The target is a winged helix-turn-helix transcriptional regulator from Pseudonocardiales, possibly a single domain of it.

Target sequence: MELQLDGHRLLVRGTPVHLPHKEFVILRQLMENAGRVVTRRELLDNAWGPDRTDARNYLEVHIRRLRTKIESNVDQPTRIRTVRGVGYVFDLPQDD

Starting minibinder: SLSPEARAVMRNLILLLDVAAKAYRRSDPRRSRALGRLARELRASPSAETFFRVSEQALRIFEEAGDKVGVYLVRETVRDYRAA

A model of the two together, with the target as the first chain:
Amino acid sequence: MELQLDGHRLLVRGTPVHLPHKEFVILRQLMENAGRVVTRRELLDNAWGPDRTDARNYLEVHIRRLRTKIESNVDQPTRIRTVRGVGYVFDLPQDD
Amino acid sequence: SLSPEARAVMRNLILLLDVAAKAYRRSDPRRSRALGRLARELRASPSAETFFRVSEQALRIFEEAGDKVGVYLVRETVRDYRAA
């Protein structure tokens, strides 16, 4: 298994990786909805609450930081995919 | 030379600075230009010395602005660099 999320702990190919709380919350929501687009608003609302407008400018930064920890190549992501103008989707590996 | 992990963390700081610079472009053009200058400096000279100096300057800028998310992200990025 490549990625496991348990509590606030991320395992990448069995190796523990530090995951700050907001990154954990975002990744958990994406993984819980794997294969379905999670909108920018949904991610912001879940991580910071519906009234936090100052956080929306930085969502891209949190996504980049997650990609750095879980993608083989941050510039060509295959796990956390951007759906332009809508949000992000966590793609399941095709390991069958 | 810098590890791939350290280089990735430096690029993450550059993105933070570029995103913040865009966010301030209309409301605070001086802050926007300062953040953009820091991003360009780190991009041009990616070293531990430059990273920590740029990080400290970015922290002061975000603190002065009351930008709590910016402060948080710089601190987490410094933590990541030290762990890399």
């Amino acid at each position: 298994m490549e990625l496991q999320l348990d509590g606030h702990r991320l395992l990448v190919r069995g190796t523990p990786v530090h995951l700050p709380h907001k990154e954990f919350v975002i990744l958990r929501q994406l993984m819980e909805n794997a294969g379905r687009v999670v909108t920018r608003r949904e991610l912001l609302d879940n991580a910071w609450g519906p009234d936090r407008t100052d956080a929306r400018n930085y969502l891209e930064v949190h996504i980049r930081r997650l990609r750095t920890k879980i993608e083989s190549n941050v510039d060509q992501p295959t796990r956390i995919r951007t759906v332009r103008g809508v949000g992000y989707v966590f793609d399941l590996p095709q390991d069958d | 030379s810098l590890s791939p992990e350290a280089r990735a963390v430096m690029r993450n700081l550059i993105l933070l600075l570029d995103v913040a610079a865009k966010a301030y472009r209309r409301s605070d053009p001086r802050r926007s230009r300062a953040l953009g200058r820091l991003a360009r400096e780190l991009r041009a000279s990616p070293s531990a010395e430059t990273f920590f100096r740029v990080s400290e300057q970015a922290l002061r800028i975000f603190e002065e602005a009351g930008d709590k998310v910016g402060v948080y992200l710089v601190r987490e990025t410094v933590r990541d660099y030290r762990a890399a």

All structures and effects on binding here are a prediction model's best guesses, not measurements.

The first mutant was V69I, in helix 4 of the binder, where valine rested against the target's A55 and Y58. Once this variant was adopted, the binder was predicted to bind more tightly, and it became the running best. Isoleucine kept both contacts and also reached the target's D54. Its extra carbon probably filled spare room while preserving valine's branched, nonpolar character.

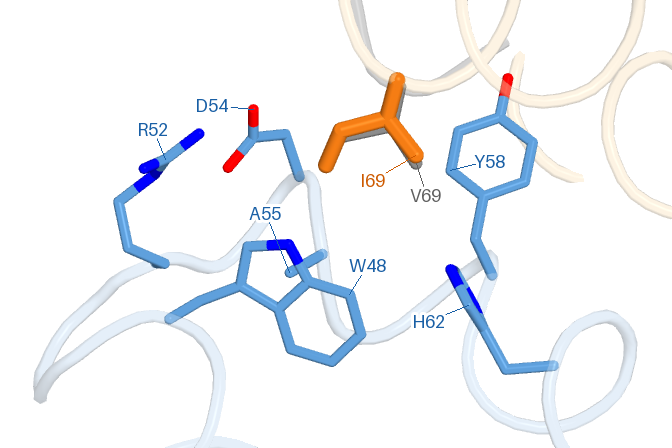
V69I beside the target's D54, A55 and Y58, with the old side chain in gray, the new one in orange and target residues in blue. Only one of the repeated predictions is pictured each time, with dashes for its possible hydrogen bonds; the description keeps to bonds found in a majority of the models.

The next mutant paired F62Y in the binder's helix 3 with G70A in helix 4. Both original residues only grazed the target's Y58. Modeled together, the mutations appeared to leave binding unaffected, and neither was kept. The tyrosine remained peripheral, while alanine's methyl group settled against Y58. That contact may have been too small to matter, or the tyrosine may have offset it.

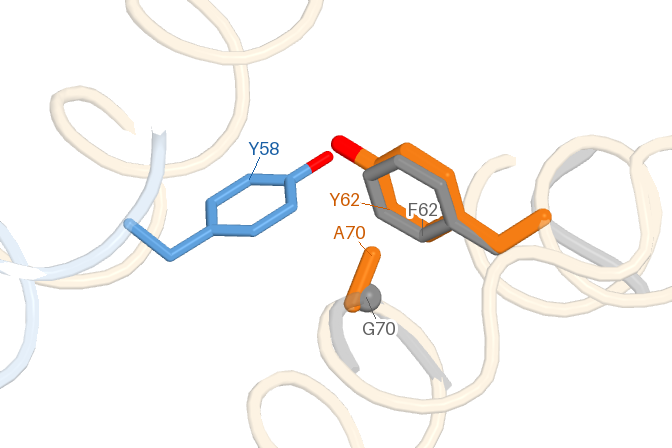
G70A and F62Y with the target's Y58.

V19D and L73E placed acids in the binder's helices 1 and 4. V19 had lain against the target's Y58 and V61, and L73 against those residues and H62. Predicted binding, given this pair, dropped steeply. The mutant could not be placed reliably on the target and was discarded. Burying carboxylates against a largely nonpolar patch would strip them of water with little compensation, a likely cause, although the cost could not be assigned to either mutation.

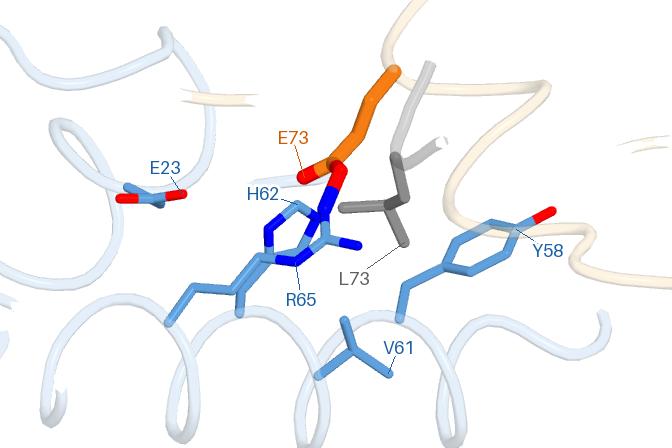
L73E near the target's Y58, V61, H62 and R65.

N12D changed an asparagine in the binder's helix 1 that hydrogen-bonded to the target's R64 and T68. With this variant, the binder was expected to bind far more loosely, so asparagine stayed. The aspartate formed a salt bridge with the target's R65 but gave up both original bonds. An amide can donate and accept hydrogen bonds, whereas a carboxylate only accepts them, and that versatility may have mattered more here than charge.

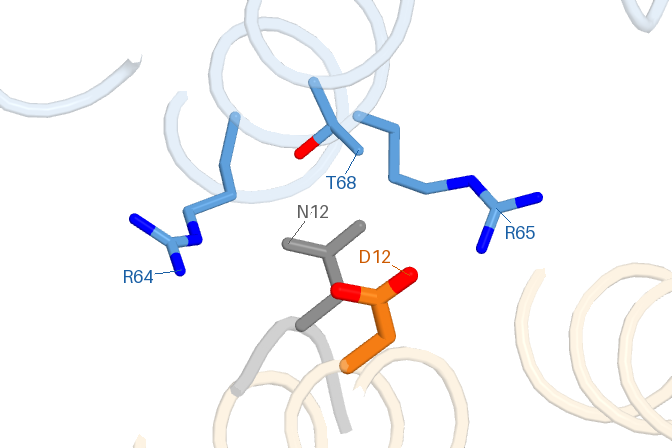
N12D with the target's R64, R65 and T68.

I69A shortened the binder's isoleucine that touched the target's D54, A55 and Y58. In the model it impaired binding, and it was not retained. Alanine reached only Y58. Elsewhere, the binder's L15, A23 and R79 lost their respective contacts with the target's E60, N57 and H18, while the binder's Y24 met the target's R56. Bulk at position 69 therefore seemed to help seat the whole binder, as well as filling its own site.

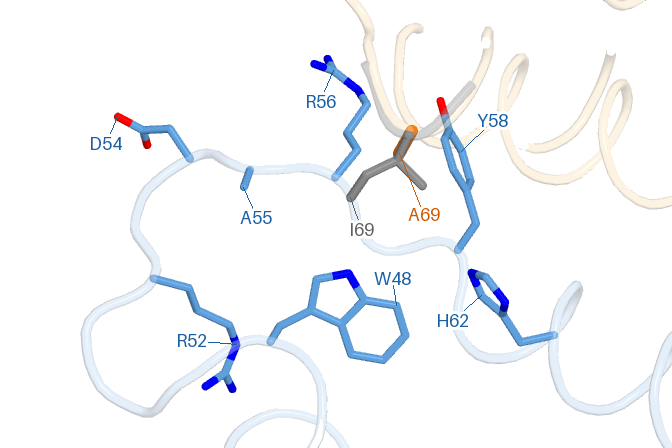
I69A with the target's D54, A55, Y58 and neighboring residues.

L16I and L73W altered two binder leucines, in helices 1 and 4. Both touched the target's Y58 and V61, and L73 also met H62. Computed binding fell sharply, leaving the running best unchanged. No dependable arrangement of the complex emerged. Tryptophan may have been too large for the site, or isoleucine's branch near the backbone may have disturbed the fit of helix 1.

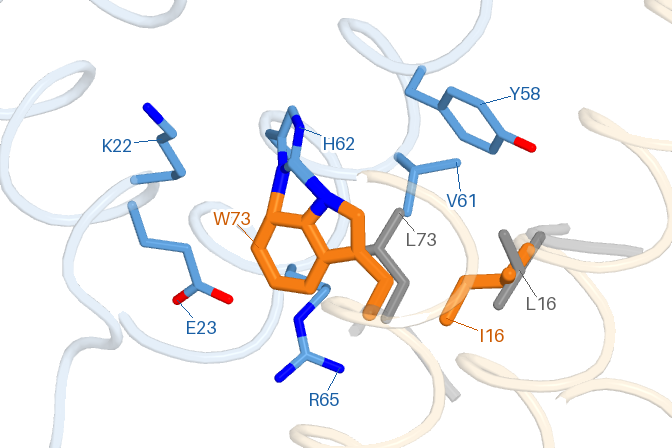
L73W and L16I near the target's Y58, V61, H62 and R65.

L73F changed only the binder's leucine lying against the target's Y58, V61 and H62. Once phenylalanine was in place, predicted binding was far weaker, and the mutant was dropped. Again the model found no convincing way to dock the binder. Since the side chain was still hydrophobic, size and shape were the probable trouble: a broad, rigid ring may not have fitted where leucine did.

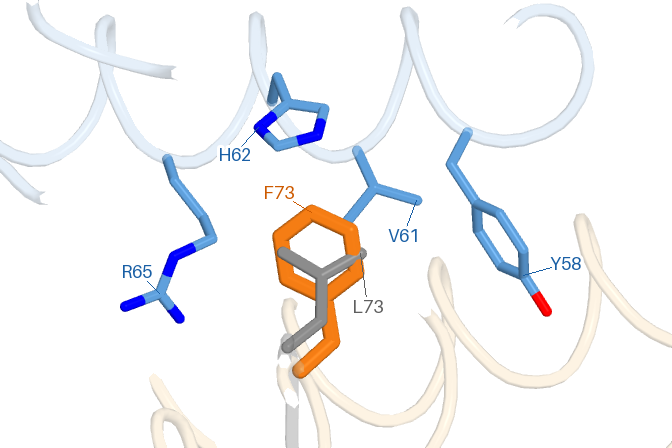
L73F with the target's Y58, V61, H62 and R65.

The next mutant combined L15F with G70A. The binder's L15, in helix 1, lay against the target's E60, V61 and R64, while G70 merely brushed Y58. The modeled pair appeared to enhance binding, and both mutations joined V69I in the running best. Phenylalanine kept leucine's partners, and alanine again made contact with Y58. The ring plausibly covered more of V61 and the hydrocarbon stems of E60 and R64. The earlier neutral result for G70A pointed toward L15F as the main contributor, but neither mutation was tested alone.

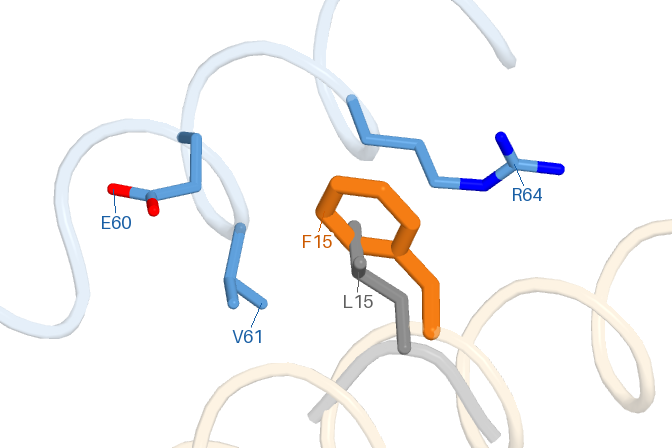
L15F with the target's E60, V61 and R64.

I69L and Y72N both lay in the binder's helix 4. In the running best, I69 now touched the target's W48 as well as D54, A55 and Y58, while Y72 skimmed P20, H21, K22 and H62. Predicted binding stayed level, and the mutations were not carried forward. Leucine kept isoleucine's partners except W48, and asparagine made no lasting contact. Position 69 apparently accepted either of these similarly sized side chains, and the ring at 72 seemed to contribute little.

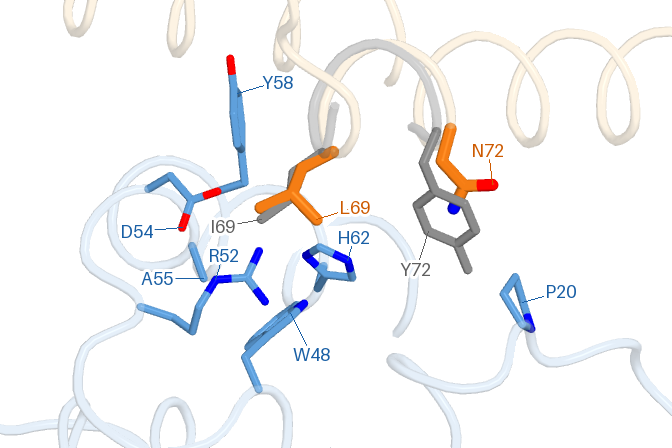
I69L and Y72N with the target's P20, W48, D54, A55 and Y58.

A8R and F15R put arginines into the binder's helix 1. A8 had just reached the target's T68, and F15 had covered E60, V61 and R64. With both adopted, the binder was predicted to hold the target much more loosely, and they were set aside. R8 found no consistent partner. R15 formed a salt bridge with E60 and still touched R64, but lost V61. The ion pair probably could not replace the nonpolar cover, and added positive charge near the target's arginines may also have hurt.

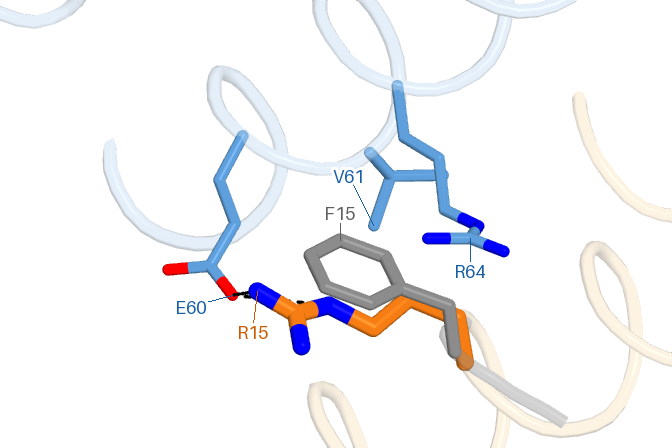
F15R with the target's E60, V61 and R64.

Y24F and L73A came next. The binder's Y24, in helix 1, had only glancing contact with the target's Y58, whereas L73 nestled against Y58, V61 and H62. The modeled mutant appeared to impair binding severely and was not kept. F24 stayed peripheral, and A73 only brushed the target's V61 and R65. The binder's Y72 gained contact with the target's K22 and hydrogen bonds to the backbone of H21 and K22. A gap left by alanine was the likelier cause of the loss, although Y24F could not be excluded.

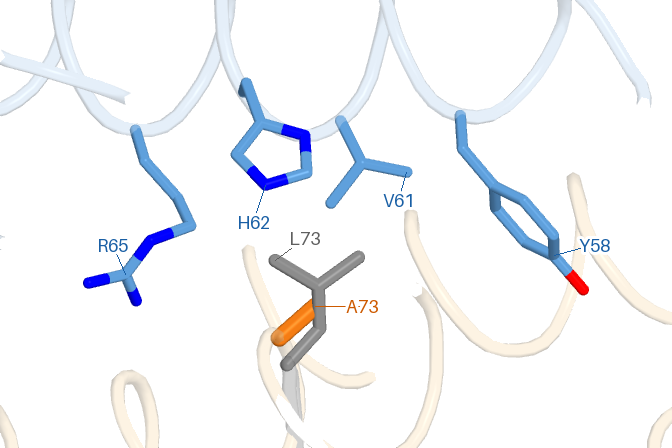
L73A with the target's Y58, V61, H62 and R65.

N12E and F15Y changed the binder's asparagine bonded to the target's R64 and T68 and its phenylalanine over E60, V61 and R64. Expected binding dropped, so the running best stood. Glutamate lay against R64 and T68 and formed a salt bridge with R64 in place of the original hydrogen bonds, while tyrosine kept phenylalanine's partners. The binder's L73 picked up contact with the target's R65, including a hydrogen bond from its backbone, but the binder's D80 lost its salt bridge to that arginine. As with N12D, an acid seemed a poor substitute for the amide, though the tyrosine hydroxyl may have shared the cost.

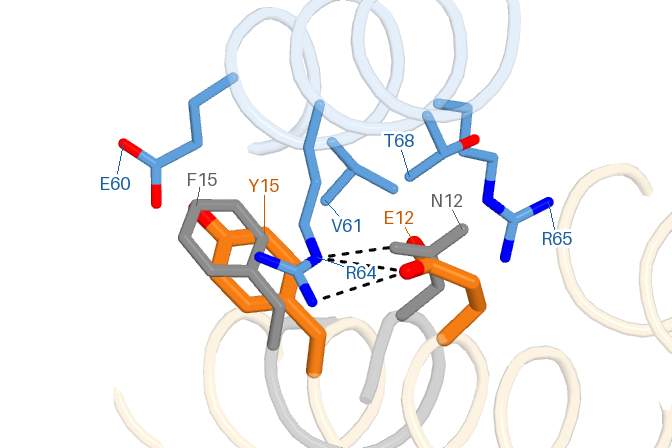
F15Y and N12E with the target's E60, V61, R64, R65 and T68.

R11S was paired with L73V. The binder's R11, in helix 1, sat near the like-charged R64 of the target, and L73 touched Y58, V61 and H62. Once both were adopted, the binder was predicted to bind about as before, and neither was retained. Serine hydrogen-bonded to R64, valine made only light contact with the target's V61, H62 and R65, and the binder's Y72 settled against the target's P20. Valine may have supplied just enough bulk where alanine had not, or the serine may have made up for a loss.

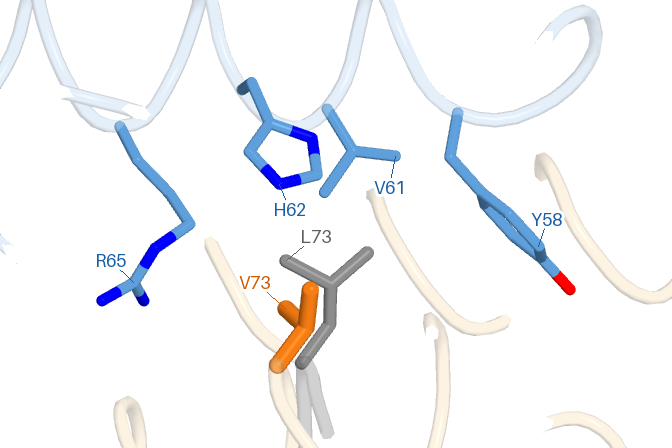
L73V with the target's Y58, V61, H62 and R65.

F62Y returned alongside E76F. The binder's F62 lay at the fringe of the target's Y58, while E76, in helix 4, hydrogen-bonded to H18 and touched P20 in a target loop. In the model the pair impaired binding, and it was discarded. Y62 remained marginal, and F76 kept P20 but could not hydrogen-bond to H18. The binder's Y72 gained contact with the target's K22 and a hydrogen bond to its backbone. Because F62Y had appeared in a neutral mutant, the lost bond to H18 was the more plausible explanation.

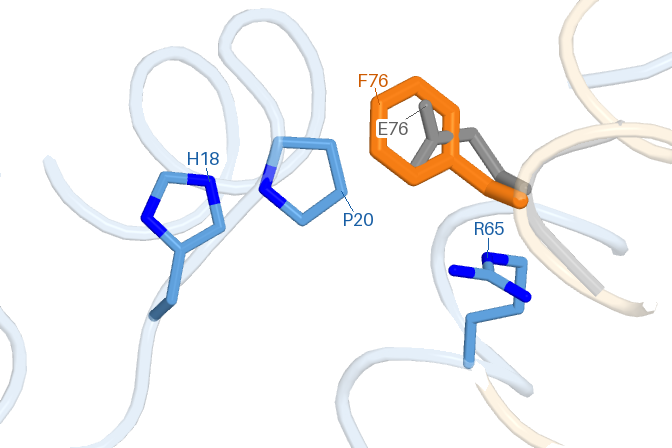
E76F with the target's H18, P20 and R65.

R11E reversed the charge of the binder's arginine beside the target's R64. Computed binding stayed level, and R11 remained in the running best. Glutamate did turn the apparent repulsion into a salt bridge with R64. The pair may have been exposed enough for water to screen either interaction, which would also fit the neutral mutant containing R11S.

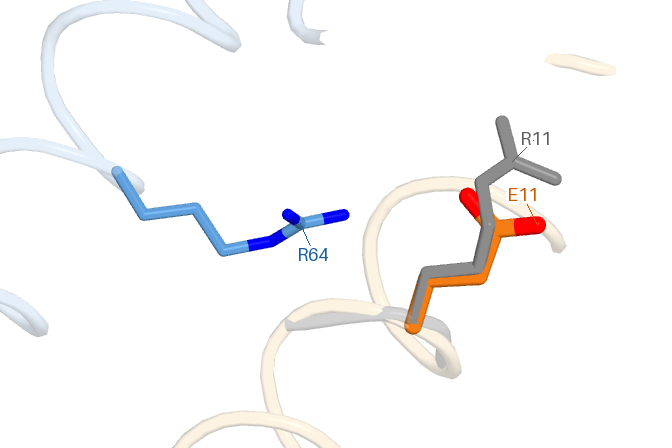
R11E with the target's R64.

D67M replaced an aspartate in the loop before the binder's helix 4, which both rested against the target's Y58 and hydrogen-bonded to it. With this variant, the binder was expected to bind more loosely, so aspartate stayed. Methionine only grazed Y58. A short polar side chain that could engage the tyrosine's hydroxyl probably suited this spot better than a long, flexible, nonpolar one.

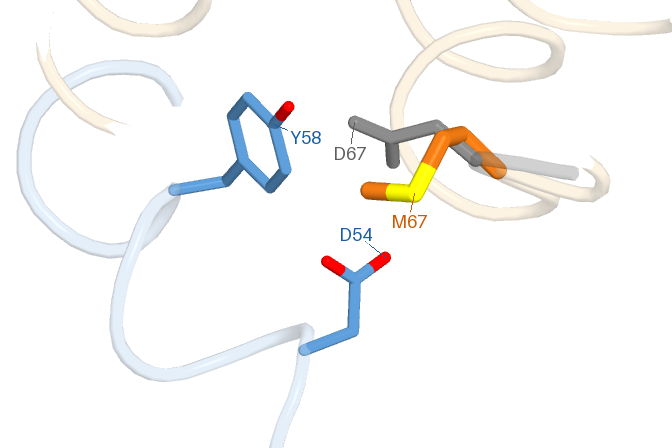
D67M with the target's D54 and Y58.

A70I enlarged the binder's alanine that sat against the target's Y58. The modeled mutation appeared to impair binding and was not carried forward. Isoleucine still touched Y58, but the binder's L16 and A20 lost that residue, and its A23 lost the target's N57. The binder's A23 and Y24 met the target's R56 instead, and its D67 formed a salt bridge there. The larger side chain seemed to wedge helix 1 away from Y58.

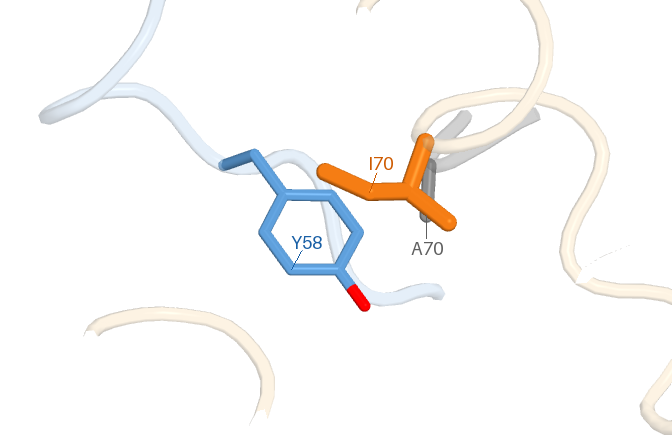
A70I with the target's Y58.

N12A removed the binder's amide that hydrogen-bonded to the target's R64 and T68. Predicted binding dropped, and asparagine was kept. Alanine made only faint contact with R64. Since no charge was introduced, the result suggested that the hydrogen bonds themselves were valuable, and the steeper fall with aspartate hinted at a further penalty for a misplaced charge.

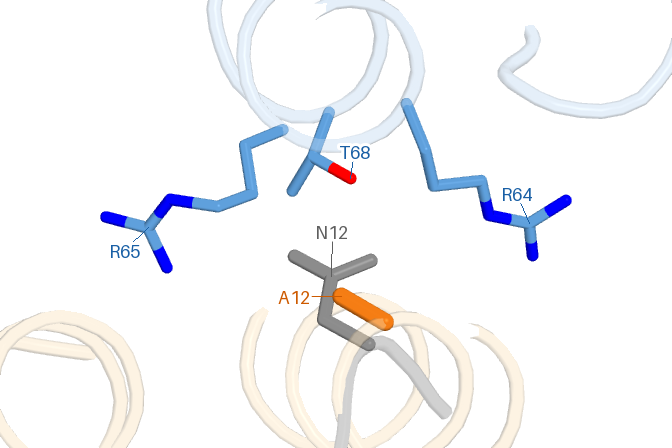
N12A with the target's R64, R65 and T68.

The best design overall carried L15F, V69I and G70A. It had a confidently modeled interface and was predicted to bind far better than the starting minibinder.

Final sequence: SLSPEARAVMRNLIFLLDVAAKAYRRSDPRRSRALGRLARELRASPSAETFFRVSEQALRIFEEAGDKIAVYLVRETVRDYRAA

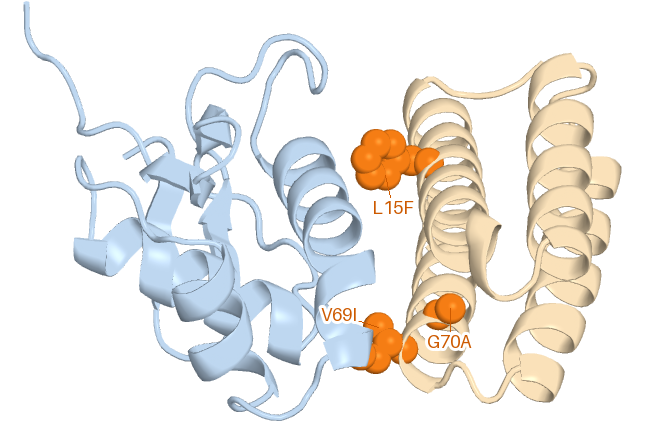
The whole final complex, with the target in pale blue, the binder in pale orange and the side chains that differ from the start as orange spheres.

For this target, the predictions favored closely fitted nonpolar side chains around its Y58 and V61, supplied by the binder's helices 1 and 4. Binder position 15 did best with phenylalanine, position 69 with isoleucine or perhaps leucine, and position 70 with something no larger than alanine. Position 73 favored leucine. Valine passed there in one pairing, but every mutant with an aromatic ring, an acid or alanine at 73 was predicted to bind far worse. L16 and V19 belonged to the same core, although they were changed only together with L73.

Around that core, the predictions favored keeping specific hydrogen bonds: the binder's N12 to the target's R64 and T68, D67 to Y58, and probably E76 to H18. The binder's T77 and D80 also engaged the target's R65, and its R79 engaged H18, but these were never varied. Binder positions 11 and 72 appeared tolerant. The changes to avoid, by these models, were charging the nonpolar core, crowding positions 70 and 73, hollowing out 69 or 73, and trading an established contact for a salt bridge. None of the mutants that gained a salt bridge improved predicted binding.